Side-chain replacements in a minibinder against an SMI1/KNR4 family protein

The surface covered by the binder ran from a patch of aliphatic and aromatic side chains to a loop bearing a phenylalanine among acidic residues. It belonged to an SMI1/KNR4 family (SUKH-1) protein from Succinivibrio dextrinosolvens. All structures and binding outcomes described here were computed, not measured.

Target sequence: MFEEYYKYIRKEHEVKSVEDIWKTGMVFFKNDNIEEKIAKAEKELNFTFPQELKAFYKELGYGFLRQNEDRTYNNMFFPPEEIYDFYTGADFYATDERQEYYPFDGENLIFFEVDCDVFLTMKLKGPDAGSIFYFDDKVASSIKEFIERMKTDYNYYMNM

Starting binder, a three-helix design of 81 residues: MSLFDIAYNLVKAKNILVKFKKKFEELGIEPDEELEEILEEVEELMDNLKKKEAKEVFKEVMKEFFEVLEKLREIFKKLKN

Computed backbone of the complex, before any changes:
């Protein structure tokens, strides 16, 4: 499904430092235990990941789309275990106030971090299932569309 | 745990610490010494991912980071009330 992005999958022997990772822009990291992590999140939160997102995790893993110039954030694809951590208030997300803005409602799933304060979400159900949203605004119908639009204009979701 | 998992978590930790440091600066308050200390440790490990002991150092750094993070979030949550 995502064969055109396999060239962005990094191998560990290619990496010397974090700076070396993000100089190339888009980068993906394969995750060997991804099936278990998907299953745990689905079971514990009682939902099903959209099929395109499952394929994304299995084929590419997770990673970074790009870093902003001031390095206050990297546009990050959340792995399944981090989605679980956010909704349960674990680790990085203990007492995180953003849980008030992005509650787990069985319909909207955090998908991607565009900056330190803002997430994009994926719709889980209905006619827009698998579509990506900036708050209430649909910004892509698929992960592939989202990636290609972000490569052209990393702020496009704000100007729709 | 892969080298990429380590890098990903260090980037997240650094970004969070920088955000809190900026919040202290906006309030005109000196950043907590523990914040500066853990930020230096995170950044040093980010530059030295290929070192033999990186995985064990990562575990210790992240344990300290989560302790500091919880403290920082409680401070600023109370300031909003």
């Amino acid at each position: 499904m995502f064969e055109e992005y396999y060239k962005y999958i990094r191998k560990e022997h290619e990496v010397k430092s974090v700076e070396d990772i993000w100089k190339t822009g888009m980068v993906f990291f394969k995750n060997d235990n991804i099936e278990e992590k998907i299953a745990k999140a689905e079971k514990e939160l009682n939902f099903t990941f959209p099929q395109e997102l499952k394929a994304f995790y299995k084929e590419l893993g997770y990673g970074f789309l790009r870093q902003n110039e001031d390095r206050t954030y990297n546009n990050m694809f959340f792995p399944p275990e981090e989605i679980y951590d956010f909704y349960t208030g674990a680790d990085f997300y203990a007492t995180d106030e953003r849980q008030e803005y992005y509650p787990f409602d069985g319909e909207n799933l955090i998908f991607f971090e565009v900056d330190c304060d803002v997430f994009l979400t994926m719709k889980l159900k209905g006619p827009d299932a698998g579509s990506i949203f900036y708050f209430d605004d649909k910004v892509a119908s698929s992960i592939k569309e989202f990636i290609e639009r972000m490569k052209t204009d990393y702020n496009y979701y704000m100007n729709m | 745990m892969s080298l990429f998992d380590i890098a990903y978590n260090l980037v997240k930790a650094k970004n969070i610490l920088v955000k809190f440091k900026k919040k202290f600066e906006e309030l005109g308050i000196e950043p907590d010494e523990e914040l500066e200390e853990i930020l230096e440790e995170v950044e040093e490990l980010m530059d030295n991912l290929k070192k033999k002991e990186a995985k064990e150092v990562f575990k210790e750094v992240m344990k300290e980071f989560f302790e500091v993070l919880e403290k920082l979030r409680e401070i600023f949550k109370k300031l909003k009330n």

Each mutant was built from and compared with the best design so far, called the parent.

The first mutant was M62I/E70K, in helix 3. Binder Met62 rested against target Phe92, while Glu70 had no lasting partner. The predicted outcome for engagement of the target was essentially no change, and the parent was kept. Ile62 still met Phe92 and Lys70 only grazed target Thr95, suggesting that another hydrophobic side chain could serve at position 62.

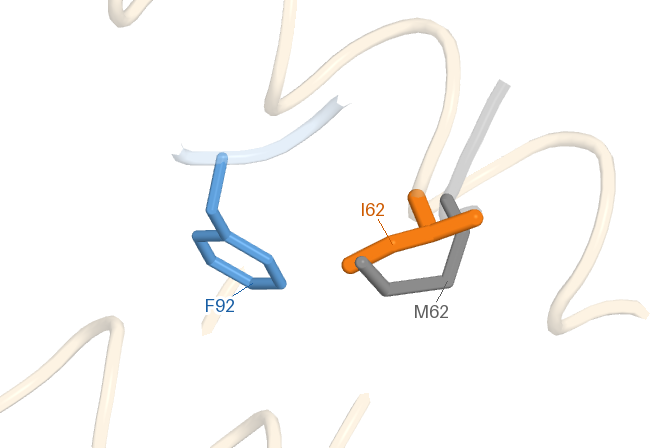
M62I beside target Phe92, with the old side chain in gray, the new one in orange and target residues in blue. Throughout, dashed lines are the polar contacts of just the one model drawn; the text follows the consensus of the predictions, so the two can differ.

A13M/R73Q replaced binder Ala13, which brushed target Phe92, and Arg73, which hydrogen-bonded to the target backbone at Phe92 and Ala94 and formed a salt bridge with Asp96. In the model it behaved as a binder roughly equivalent to the parent and was not adopted. Met13 lay against Phe92, while Gln73 lost the salt bridge but hydrogen-bonded to target Ala94 and Thr95. Gains and losses may have cancelled.

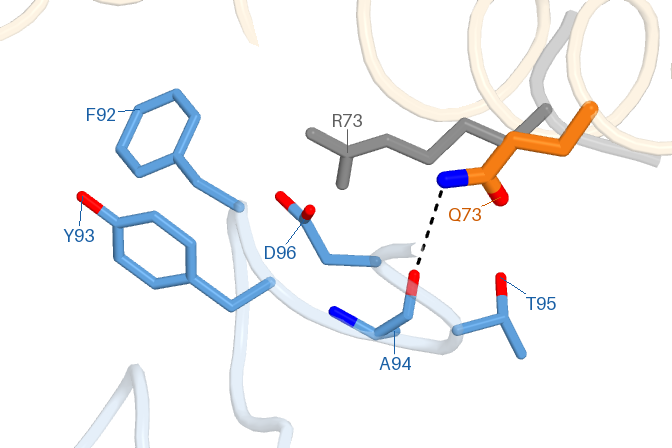
R73Q with the target stretch from Phe92 to Asp96.

F4Y/V11Y altered helix 1. Binder Phe4 sat among target Arg10, Lys11, Glu12, Val15, Ile21 and Phe29, and binder Val11 touched target Trp22 and Phe64. By prediction, this mutant might well bind far less tightly than the parent, and it was discarded. It could not be placed reliably on the target. Tyrosine's bulk and hydroxyl may have been unwelcome at either site.

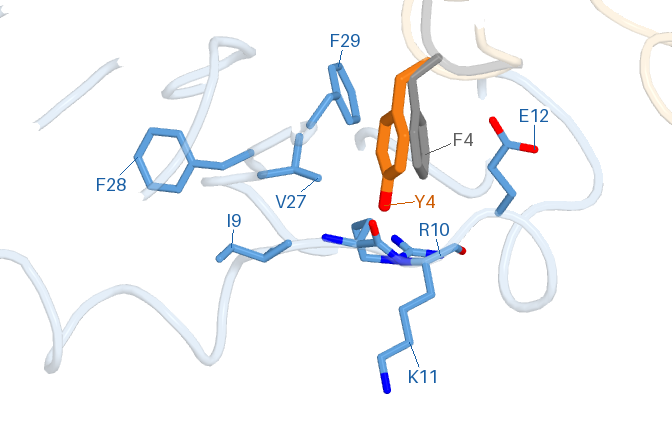
F4Y laid onto the parent's pose, with target residues including Arg10, Glu12 and Phe29.

K19H/K80R exchanged two binder lysines. Lys19 touched target Cys116 and paired with Asp117, while Lys80 paired with target Glu97. With both replacements in place, predicted binding rose, and the mutant became the parent. His19 hydrogen-bonded to target Glu97 and Asp117 and contacted Arg98 and Cys116, while Arg80 bridged to target Glu97 and Glu100. Arginine's broad charged group can engage neighbouring carboxylates, although either replacement could have supplied the gain.

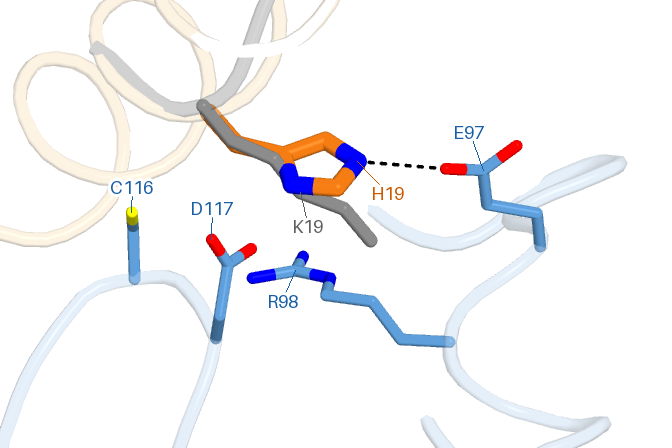
K19H with target Glu97, Arg98, Cys116 and Asp117, the old binder laid onto the new pose.

D5Q/I16V changed binder Asp5, hydrogen-bonded to target Tyr62, and Ile16, which leaned on target Phe92. Were the pair adopted, the target would be expected to be held more weakly, so the parent stayed. Gln5 only skimmed Tyr62, while Val16 still reached Phe92. The lost hydrogen bond or valine's smaller surface could have been responsible.

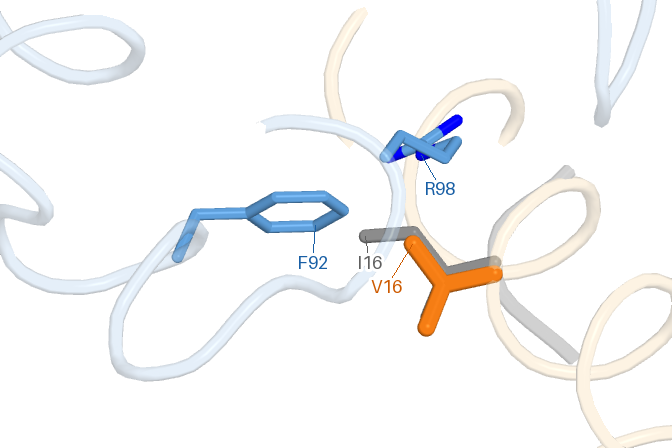
I16V with target Phe92 and Arg98.

V11I/E70P replaced binder Val11, by then against target Phe64, Asn74 and Met76, and the unengaged Glu70. The computed outcome for engagement was an improvement, and both replacements were carried forward. The binder shifted, with Ile11 contacting target Val18, Trp22, Phe64 and Met76 and Pro70 lightly meeting target Ala94 and Thr95. Binder Tyr8 also regained a hydrogen bond to target Glu82. Isoleucine's extra carbon plausibly filled the hydrophobic patch better, though proline's share could not be separated.

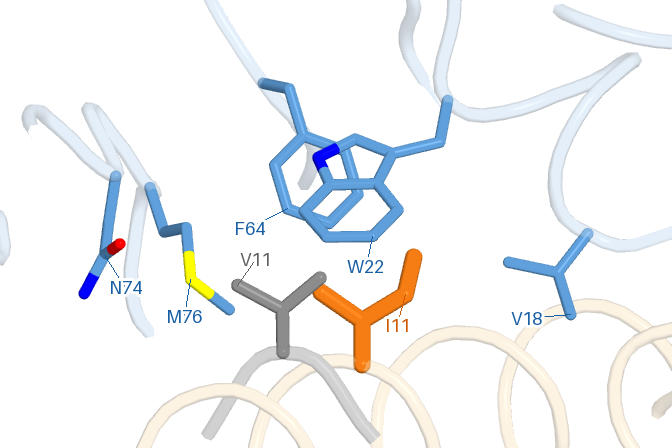
V11I among target Val18, Trp22, Phe64, Asn74 and Met76.

F65Y/K77G changed helix 3, where binder Phe65 lay against target Phe92 and Lys77 just reached target Glu97. It behaved in the model as a severely compromised binder and was dropped. Tyr65 still met Phe92, but Gly77 had no stable contact, and binder Lys12 lost its links to target Met76, Tyr93 and Glu113. Glycine may have loosened the helix, or the added hydroxyl may have disturbed nearby packing.

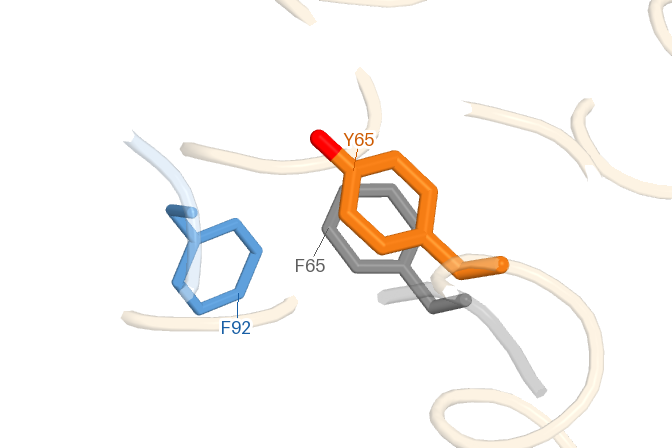
F65Y beside target Phe92.

F4L/L69P replaced binder Phe4, in its pocket beside target Ile21 and Phe29, and Leu69, a helix 3 neighbour of target Phe92. The prediction was that it might well bind far less tightly than the parent, which was retained. No dependable bound arrangement emerged, so contacts offered no explanation. Leucine might have underfilled the pocket, or proline might have distorted the helix at position 69 despite being accepted at 70.

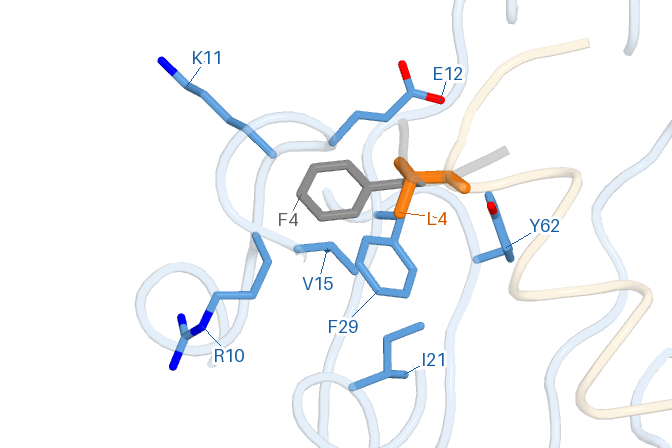
F4L with target residues including Val15, Ile21, Phe29 and Tyr62.

A7Q/F66L involved binder Ala7 in helix 1, at the fringe of target Val18 and Ile21, and Phe66 in helix 3, which covered target Asp91 and Phe92. With these in place, modelled binding fell sharply, and neither was kept. Gln7 pressed against Val18, whose backbone hydrogen bond with binder Met46 disappeared, and Leu66 no longer reached Phe92. Crowding at one site and lost aromatic contact at the other were both plausible causes.

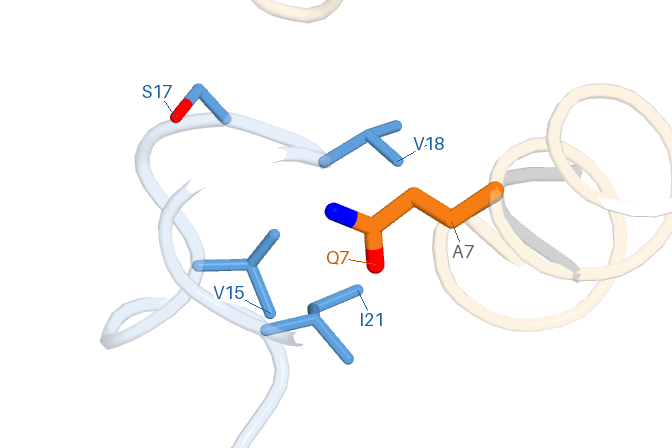
A7Q with target Val15, Ser17, Val18 and Ile21.

S2E/L49R changed two binder loop residues: Ser2, in glancing contact with target Glu12 and Asp32, and Leu49, against target Ser17 and Val18. If adopted, the pair was predicted to leave the target much more weakly held, so the parent stood. Glu2 approached the similarly charged Asp32, and Arg49 moved to target Val15. Repulsion and lost hydrophobic cover of Val18 may both have contributed.

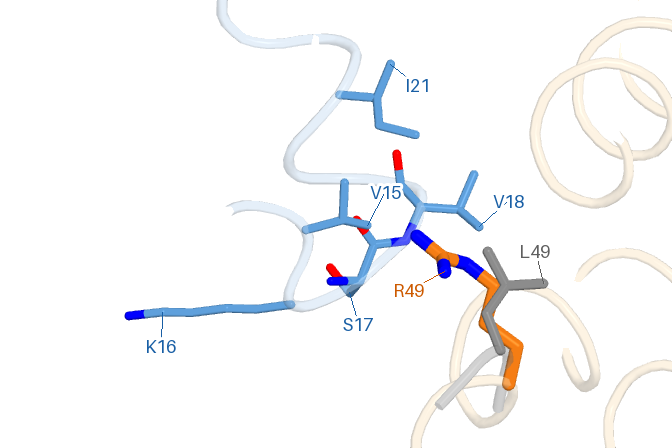
L49R with target Val15, Lys16, Ser17, Val18 and Ile21.

I16V/F65N replaced binder Ile16 and Phe65, both touching target Phe92. As long as these were included, the binder was expected to underperform the parent, and they were set aside. Val16 kept its contact, but Asn65 had none, and binder Asn9 also left Phe92. The enclosure of that ring had probably thinned. Both mutants containing I16V had lost ground, though neither isolated it.

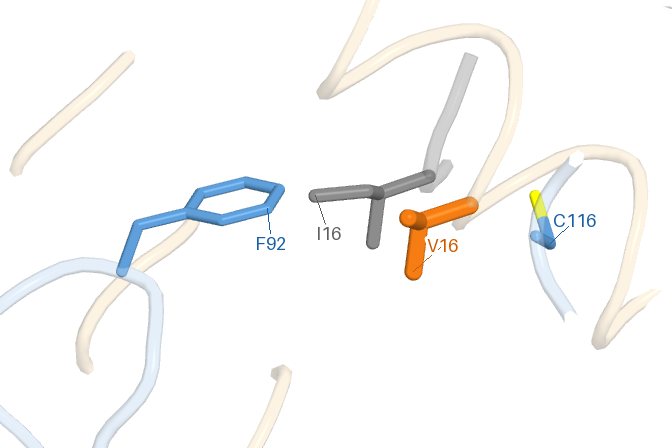
I16V with target Phe92 and Cys116.

L49D/R73M exchanged binder Leu49, next to target Ser17 and Val18, and Arg73, bonded to target Asp96 and the nearby backbone. The predicted outcome for engagement was a large loss, leaving the parent unchanged. The binder shifted, Asp49 lay near the negative target Glu19, and Met73 touched target Ala94 and Thr95 without arginine's polar bonds. Repulsion, the missing bonds or both could explain the result.

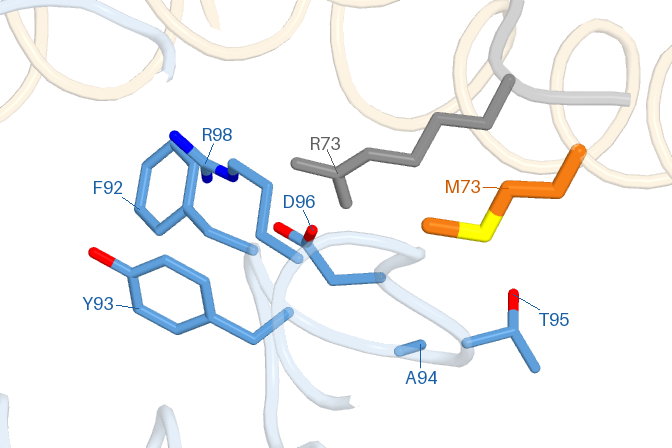
R73M with target Phe92 through Asp96, and Arg98.

K50V/R73H replaced the same arginine and binder loop residue Lys50, which hydrogen-bonded to the backbone of target Val15 and lay along Lys16. The mutant behaved computationally as a much poorer binder and was rejected. Val50 still touched Lys16 and His73 touched target Asp96, but neither side chain kept its predecessor's polar bonds, perhaps because valine has no donor and histidine has less reach.

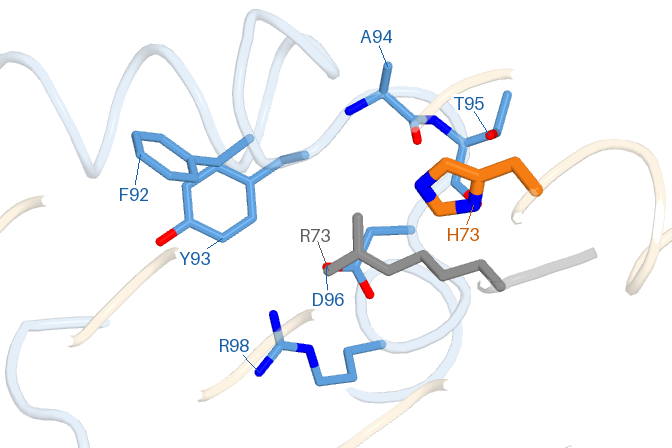
R73H with target residues including Phe92, Ala94 and Asp96.

I16L/F76Y changed binder Ile16, against target Phe92, and Phe76 in helix 3, which had no persistent target contact. Taken together, the replacements gave a mutant predicted to bind more tightly, and it became the parent. Leu16 reached target Cys116 as well as Phe92, while Tyr76 stayed unengaged. Leucine's different branching offered the simpler explanation, but an indirect effect of Tyr76 remained possible.

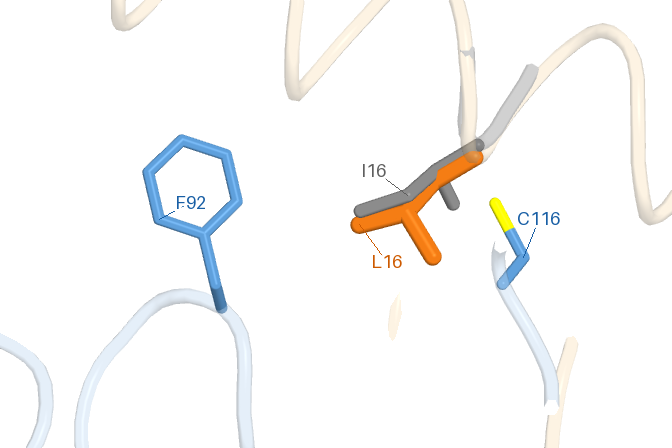
I16L with target Phe92 and Cys116.

L3F/R73F replaced binder Leu3 in helix 1, which touched target Glu12 and Val15 and made a backbone hydrogen bond to Glu12, and Arg73, still bonded to target Phe92, Ala94 and Asp96. With the pair in place, predicted binding fell, and the parent remained. Phe3 kept both neighbours without the hydrogen bond, and Phe73 merely rested on Asp96. The rings apparently did not repay the lost polar interactions.

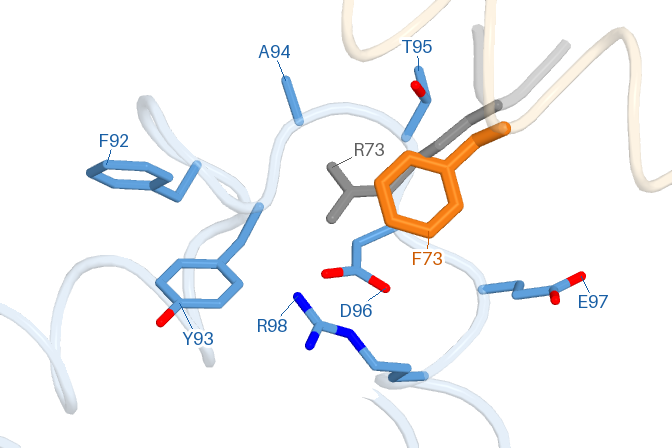
R73F with the target stretch from Phe92 to Arg98.

The best design overall carried V11I/I16L/K19H/E70P/F76Y/K80R. It was predicted to bind far better than the starting binder, with a confidently modelled interface.

Final sequence: MSLFDIAYNLIKAKNLLVHFKKKFEELGIEPDEELEEILEEVEELMDNLKKKEAKEVFKEVMKEFFEVLPKLREIYKKLRN

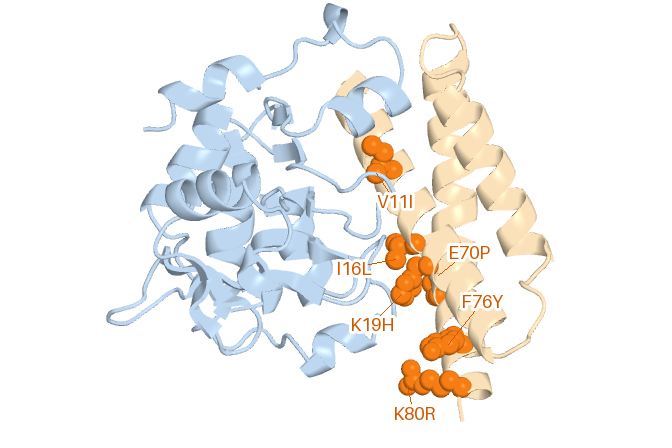
The final complex, with the target in pale blue, the binder in pale orange and side chains that differ from the start as orange spheres.

The predictions favored hydrophobic cover of two target regions. At the first, binder Phe4 occupied the pocket by target Ile21 and Phe29, binder Ile11 met target Trp22 and Phe64, and binder Met46 and Leu49 covered target Val18, with a small Ala7 nearby. At the second, binder Leu16, Met62, Phe65, Phe66 and Leu69 surrounded target Phe92, and isoleucine appeared acceptable at position 62.

Around these regions, they favored polar side chains with matching partners: binder Asp5 for target Tyr62, binder Tyr8 and Lys12 for target Glu82, binder Lys50 for the backbone of target Val15, and binder Arg80 for target Glu97. Binder His19 ended beside target Cys116. Position 73 seemed to need a long hydrogen-bond donor for the target loop, either arginine or possibly glutamine, which was tolerated alongside A13M.

The predictions argued against charge at binder position 49, an acid at 2, valine at 16, proline at 69, glycine at 77, added bulk at 7, tyrosine at 11, and replacement of Phe4, Phe65 or Phe66. Because every mutant carried two replacements, each of these single-position preferences remained an inference.